# A nanobody against a fibroleukin-like protein from Scomber

The surface this nanobody covers on its target, a fibroleukin-like protein from Scomber, is made up of two short helical stretches, the loops beside them and a piece of strand. Exposed leucine and methionine side chains lie among acidic and basic ones, and all three CDRs of the binder reach the site.

Target sequence (possibly one domain of the protein): MEQHGGGWTVLQNRQDGSVSFNRTWAQYRAGFGELDGEFWLGNDMINLLTRDREMMLFVELVDFEGGMGYAQYDHFRVSSERLRYKLSVRGYSGTAGDSFTYSRSYDHNNRWFTTPDRDHDRYPSGNCGAYYSSGWWFDACMAANLNGRYYTGRYKGIRDGIFWGTWHNISTEYYPTNDRQSFKSVRMMIRPKGFTP

Starting nanobody: DVQLQESGGGSVQAGGSLTLSCTASGLSARYTRMGWYRQAPGKERELIATITSRGYANYKDSVQGRFIITRDNTGDNTKSTVTLQMNRLKPEDTAVYYCNTFDALYMVKTWGQGTRVTVSS

Numbering runs sequentially along each chain and follows no antibody scheme. All structures and effects here come from comparing computed models, and none is measured. Each mutant is made from, and judged against, the best design so far, which I call the baseline.

## 1. Y56L

Tyr56, in the binder's CDR2, lies against the target's Arg29 and Asp44 and hydrogen-bonds to its Glu81. With leucine here, predicted binding is sharply reduced. The model cannot place the mutant reliably, so there are no new contacts to read. Leucine is shorter and has no hydroxyl, and it probably can neither fill the ring's place nor reach Glu81.

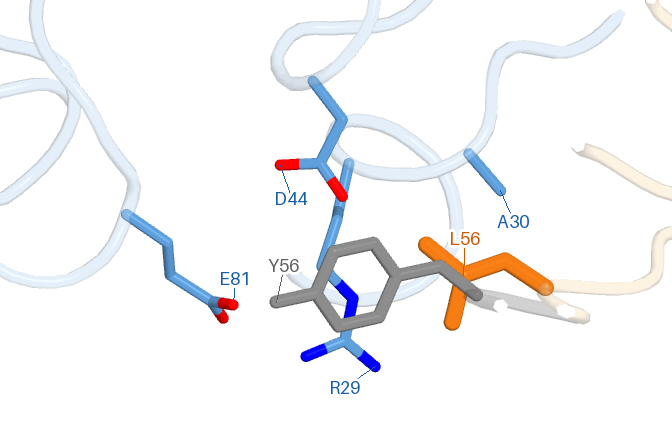
Y56L beside target Arg29, Ala30, Asp44 and Glu81, with the old side chain gray, the new one orange and the target's residues blue. The close-ups each come from a single predicted structure, whose polar contacts are dashed; some don't hold up in repeat predictions, and the text doesn't count them.

## 2. R54F

Also in CDR2, Arg54 forms a salt bridge with the target's Asp44, hydrogen-bonds to Asn47 and touches Leu48, though it sits near the like charge of Arg51. The phenylalanine mutant comes out behind in the prediction. Its ring still meets Asp44 and Leu48, but the polar bonds are gone, as are the hydrogen bonds that binder Asn58 and Ala104 make to the target backbone or from their own. Arginine's bonds seem to outweigh any repulsion from Arg51.

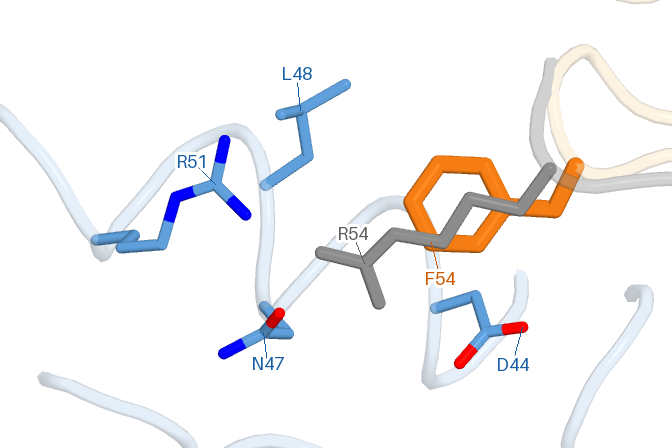
R54F with target Asp44, Asn47, Leu48 and Arg51.

## 3. N58I

Asn58 of CDR2 rests on the target's Gln27 and hydrogen-bonds to the backbone of Gly31. Predicted affinity falls steeply on changing it to isoleucine, and no dependable binding mode emerges. A branched hydrocarbon of similar size cannot replace the amide's hydrogen bond and may leave a backbone polar group covered without a partner.

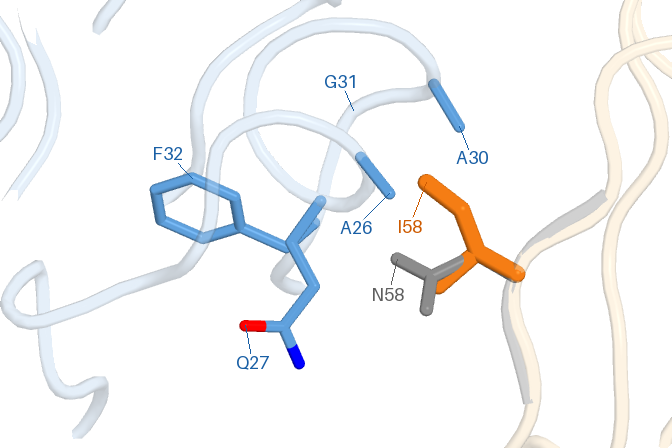
N58I, superposed on the baseline pose, near target Gln27, Ala30, Gly31 and Phe32.

## 4. R54A

This substitution cuts binder Arg54, the partner of target Asp44 and Asn47, back to a methyl group. Predicted affinity decreases. Ala54 makes no consistent contact with the target, and although binder Tyr31 now reaches Leu48, that does not compensate. Since both a small and a large nonpolar residue fall short, the charged, hydrogen-bonding tip is probably what counts.

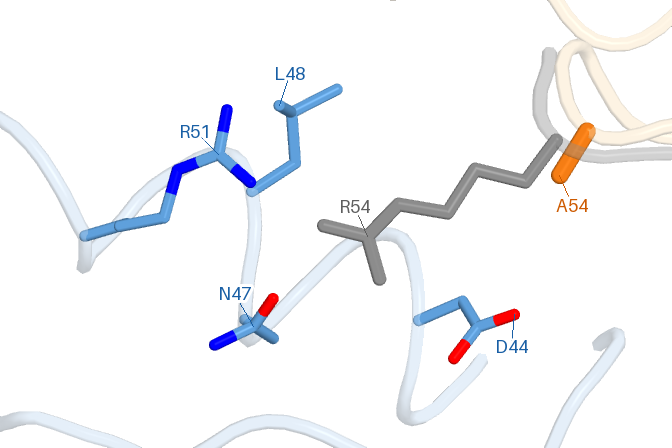
R54A with target Asp44, Asn47, Leu48 and Arg51.

## 5. R30E

In CDR1, Arg30 pairs with the target's Asp52 while lying close to its Arg51. Reversing the charge is predicted to stabilize the complex, and R30E enters the baseline. Glu30 forms a salt bridge with Arg51 and leans on Leu48. Elsewhere in the binder, Tyr31 gives up a hydrogen bond to Asp52 but gains Leu48, and Leu105 settles on Leu49. The likely benefit is that one salt bridge replaces another while a repulsion disappears, with better coverage of the leucines besides.

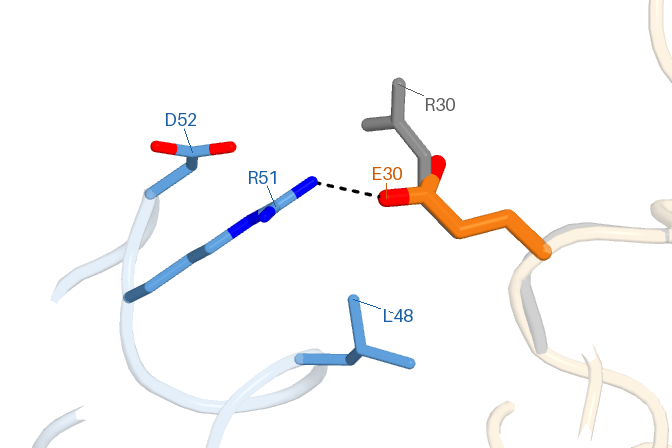
R30E beside target Leu48, Arg51 and Asp52.

## 6. R33I

Arg33, further along CDR1, hydrogen-bonds to the backbone of the target's Leu41. With isoleucine in its place predicted binding is improved, so this substitution is carried forward too. Ile33 sits against Met45, while binder Tyr37 loses its hydrogen bond to Glu34 and Phe102 leaves Leu41. Burying a charge beside methionine and leucine is probably costly, and a compact hydrophobic side chain would avoid that cost.

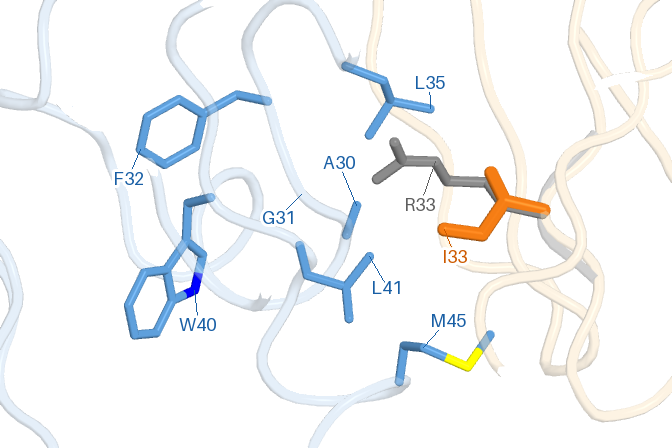
R33I among target residues including Leu35, Trp40, Leu41 and Met45.

## 7. M107L

Met107, in the binder's CDR3, lies on the target strand at Thr9 and Val10. Leucine is a conservative replacement. Predicted affinity falls. Leu107 shifts toward Gly7 and Trp8, keeping Thr9 but losing Val10, and the backbone hydrogen bond from binder Leu105 to Thr9 disappears. A branched side chain may fit along this strand less easily than slender, flexible methionine.

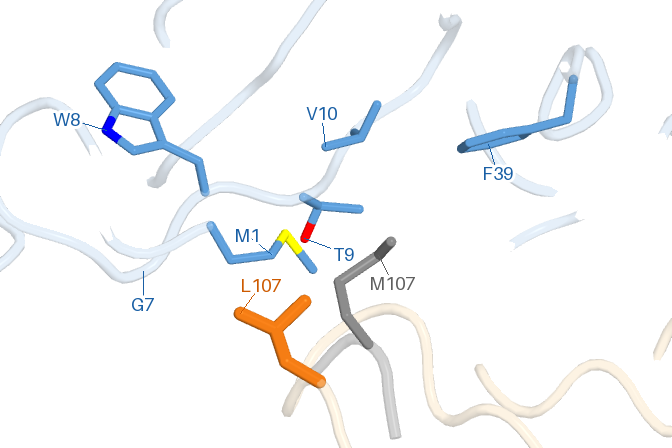
M107L near target Gly7, Trp8, Thr9 and Val10.

## 8. Y31W

In the R30E/R33I baseline, Tyr31 of CDR1 covers the target's Leu48 and Leu49 and hydrogen-bonds to Arg53. Tryptophan here is predicted to destabilize the complex. It touches Met45 instead and keeps none of the tyrosine's contacts. The indole may be too bulky to sit where the smaller ring does.

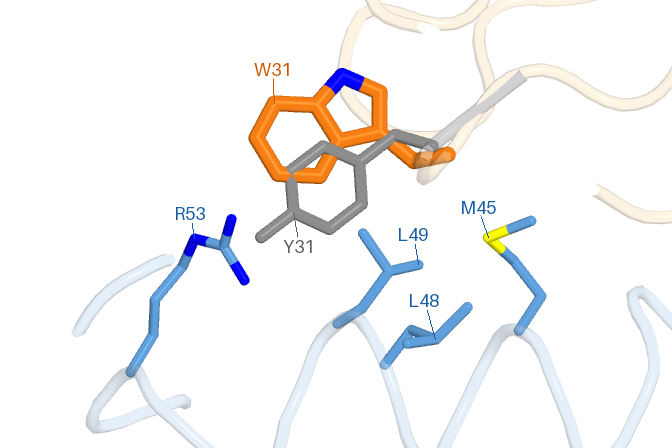
Y31W with target Met45, Leu48, Leu49 and Arg53.

## 9. R54Y

Tyrosine offers a ring and a hydroxyl in place of binder Arg54, which still bonds to target Asp44 and Asn47. This mutant comes out far behind in the prediction, with no well-defined docking position. A neutral hydroxyl on a rigid ring is apparently no substitute for a flexible cation. Why it does worse than phenylalanine, which was tried on an earlier baseline, is unclear.

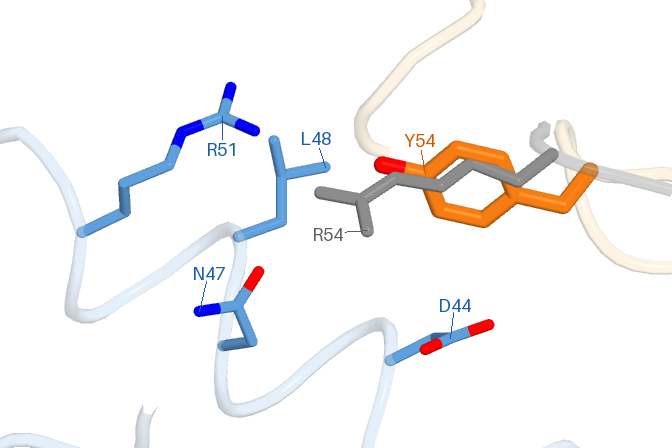
R54Y with target Asp44, Asn47, Leu48 and Arg51.

## 10. Y56R

Binder Tyr56 now contacts the target's Arg29, Ala30 and Asp44, with its hydroxyl bonded to Glu81. Exchanging it for arginine makes predicted affinity decrease greatly. Arg56 does form salt bridges with Asp44 and Glu81, but it brings a positive charge next to Arg29, and binder Arg54 slips off Leu48. Taken with Y56L, this suggests that the site prefers a flat, neutral ring with a polar tip. New salt bridges do not guarantee a gain.

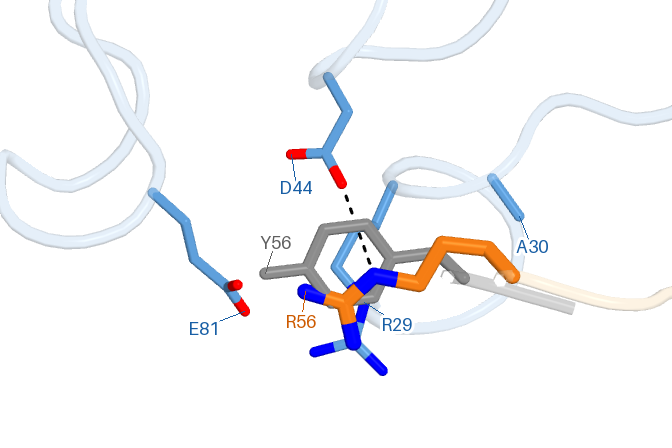
Y56R beside target Arg29, Ala30, Asp44 and Glu81.

## 11. Y31I

Here isoleucine replaces binder Tyr31, the residue spanning target Leu48, Leu49 and Arg53. Predicted binding is essentially unchanged, and the baseline keeps tyrosine. Ile31 touches only Met45, just as tryptophan does, so the contacts do not explain their different outcomes. The tyrosine's particular interactions look dispensable, and tryptophan's problem may be its size.

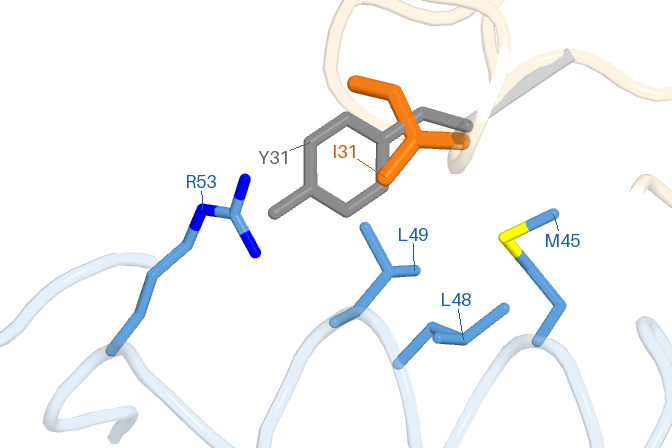
Y31I with target Met45, Leu48, Leu49 and Arg53.

## 12. L105D

Leu105 of CDR3 puts its side chain on the target's Leu49 and makes a backbone hydrogen bond to Thr9. Aspartate is predicted to destabilize the complex severely, and the model finds no convincing arrangement of the two proteins. A carboxylate pressed against leucine would probably have to shed water while getting little in return.

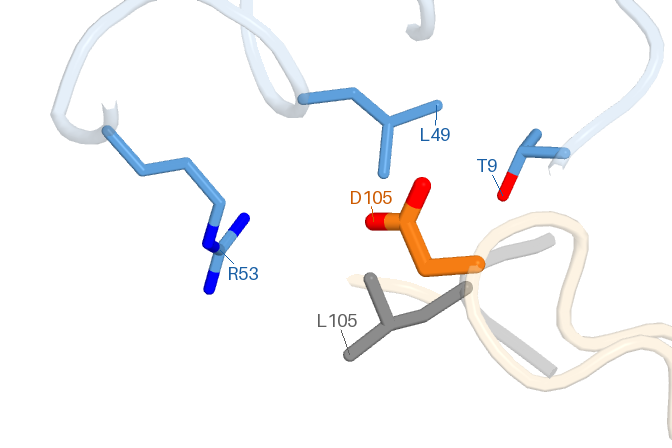
L105D, overlaid on the baseline pose, near target Thr9, Leu49 and Arg53.

## 13. L105F

This substitution puts an aromatic ring where binder Leu105 meets target Leu49. Predicted affinity stays about level, so leucine remains. Phe105 preserves the Leu49 contact and the backbone bond to Thr9 and extends to Arg53 and Pro192, while binder Tyr31 loses its hydrogen bond to Arg53. The gain and loss may cancel. The position seems to need hydrophobic character more than a particular shape.

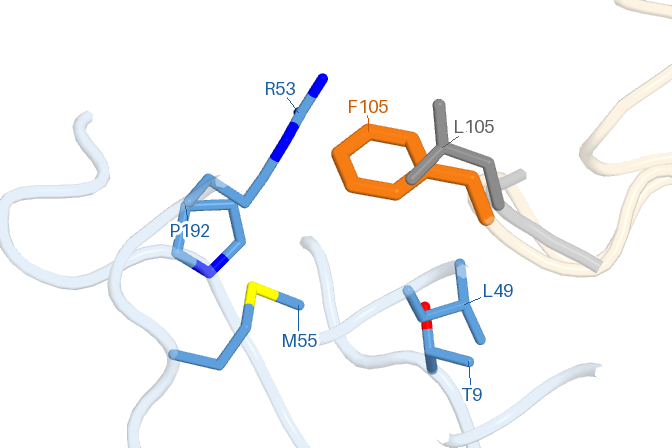
L105F with target Thr9, Leu49, Arg53, Met55 and Pro192.

## 14. I33D

Binder Ile33, in contact with the target's Met45, is changed to aspartate. Predicted binding is greatly reduced, and the mutant's position on the target becomes uncertain. Both arginine and aspartate are now less favored than isoleucine, which suggests that the spot beside Met45 suits a nonpolar group better than a charge of either sign.

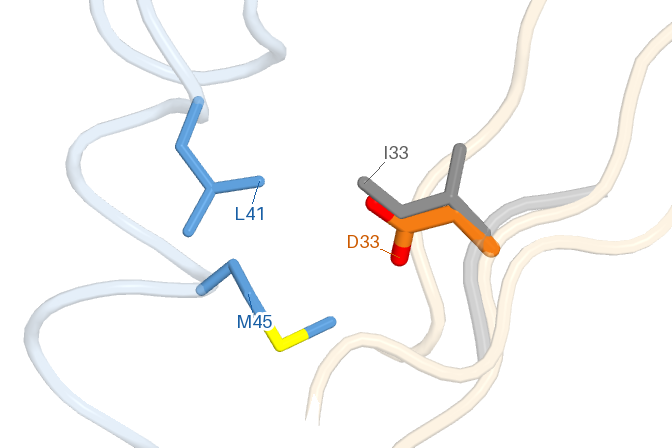
I33D, superposed on the baseline pose, near target Leu41 and Met45.

## 15. M107I

Isoleucine now stands in for binder Met107, which lies over target Thr9 and Val10. The prediction puts this mutant behind the baseline. Ile107 moves off both residues onto Gly7 and Trp8. As with leucine, binder Leu105 loses its backbone bond to Thr9 and Tyr31 leaves Leu49. The repeated pattern suggests that branching here unsettles the way CDR3 sits on the strand.

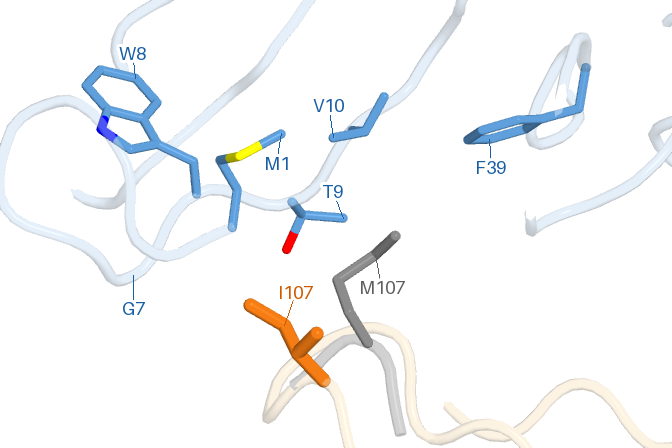
M107I near target Gly7, Trp8, Thr9 and Val10.

## 16. A104I

Ala104 of CDR3 nestles against the target's Leu41 and Met45, with a backbone hydrogen bond to Thr9. When it is enlarged to isoleucine, predicted affinity decreases. Ile104 keeps those contacts and adds Leu49, but its neighbor Leu105 loses both Leu49 and its own bond to Thr9, and binder Arg54 leaves Leu48. The extra bulk appears to displace residues that were already well placed.

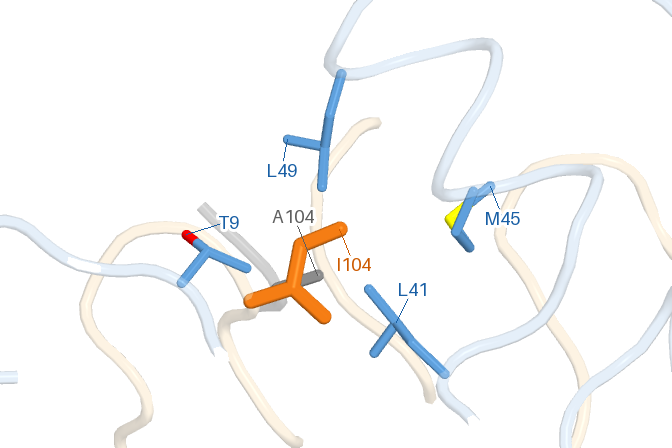
A104I with target Thr9, Leu41, Met45 and Leu49.

## 17. M107Q

Glutamine is about as long as binder Met107 but brings an amide to the contact with target Thr9 and Val10. Predicted affinity rises, and M107Q joins the baseline. Gln107 stays on both residues and adds a hydrogen bond to the backbone of Val10. Binder Asn58 regains Gln27, although Tyr31 loses its bond to Arg53 and Ala104 its bond to Thr9. Glutamine probably fits as methionine does while also satisfying a polar group on the strand.

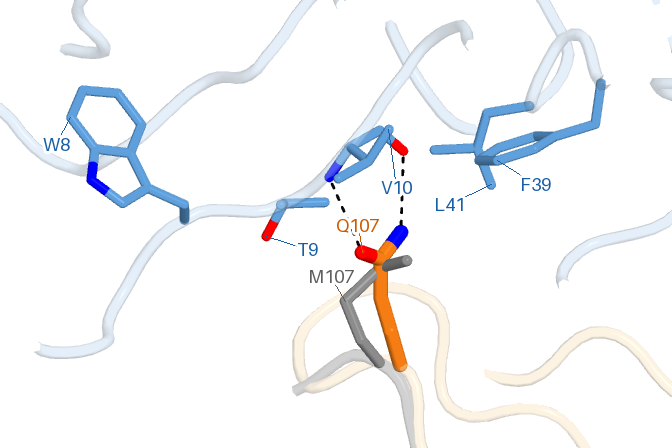
M107Q near target Trp8, Thr9, Val10, Phe39 and Leu41.

## 18. R54F

Phenylalanine is tried in the R30E/R33I/M107Q background, where binder Arg54 retains its bonds to target Asp44 and Asn47. Predicted binding is again reduced. The ring touches Asp44, Met45 and Leu48 but makes no polar bonds, and the losses spread: binder Glu30 parts from Arg51, Ile33 from Met45, and Thr52 no longer hydrogen-bonds to Asp44. Arg54 may help to position its neighbors as well as bonding directly.

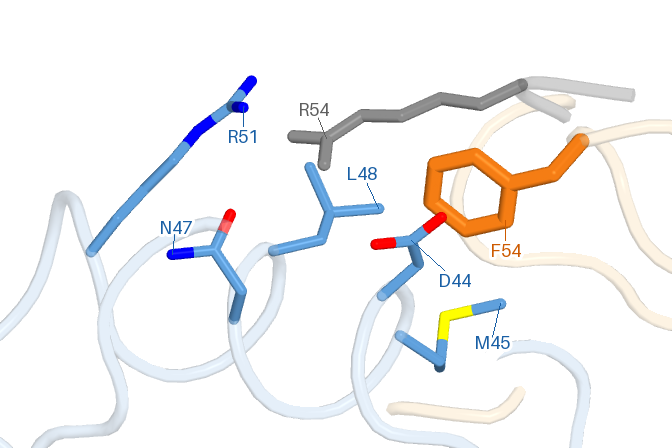
R54F with target Asp44, Met45, Asn47, Leu48 and Arg51.

## What this target wants from a binder

The best design is R30E/R33I/M107Q. It comes out far ahead of the starting nanobody in the prediction, and its interface is modelled with confidence.

Final nanobody: DVQLQESGGGSVQAGGSLTLSCTASGLSAEYTIMGWYRQAPGKERELIATITSRGYANYKDSVQGRFIITRDNTGDNTKSTVTLQMNRLKPEDTAVYYCNTFDALYQVKTWGQGTRVTVSS

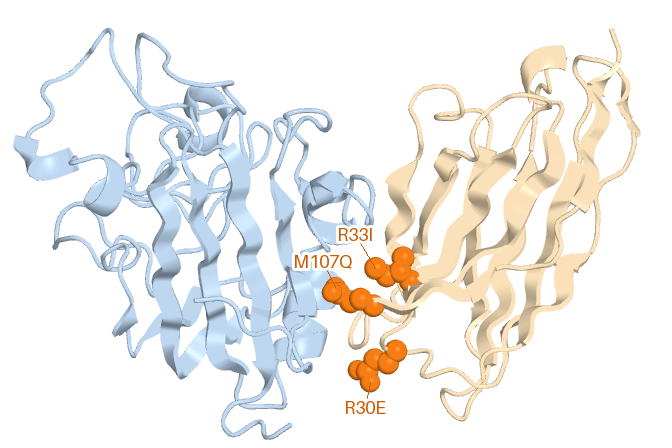
The whole final complex, with the target pale blue, the binder pale orange and the side chains that differ from the start as orange spheres.

The predictions favor keeping the polar contacts of CDR2: Arg54 bonded to target Asp44 and Asn47, Tyr56 lying on Arg29 and reaching Glu81, and Asn58 bonded to the Gly31 backbone. Every replacement tried at these positions lowers predicted affinity, even one that adds salt bridges.

Over the target's Met45, Leu48 and Leu49, they favor nonpolar side chains of suitable size: isoleucine at binder position 33, tyrosine or isoleucine at 31, a small alanine at 104, and leucine or phenylalanine at 105. At the rim of that patch, glutamate at 30 complements target Arg51. Along the strand at Thr9 and Val10, the preference at binder position 107 is for a long, slender side chain, best of all glutamine with its backbone hydrogen bond. Binder Thr52, Phe102 and Lys109 also touch the target, but their importance is untested.

The things to avoid, on these predictions, are a charge at 33 or an acid at 105, a positive charge at 30 or 56 beside the target's arginines, extra bulk at 31 or 104, branched hydrophobic residues at 107, and any trade of CDR2's polar bonds for nonpolar contact.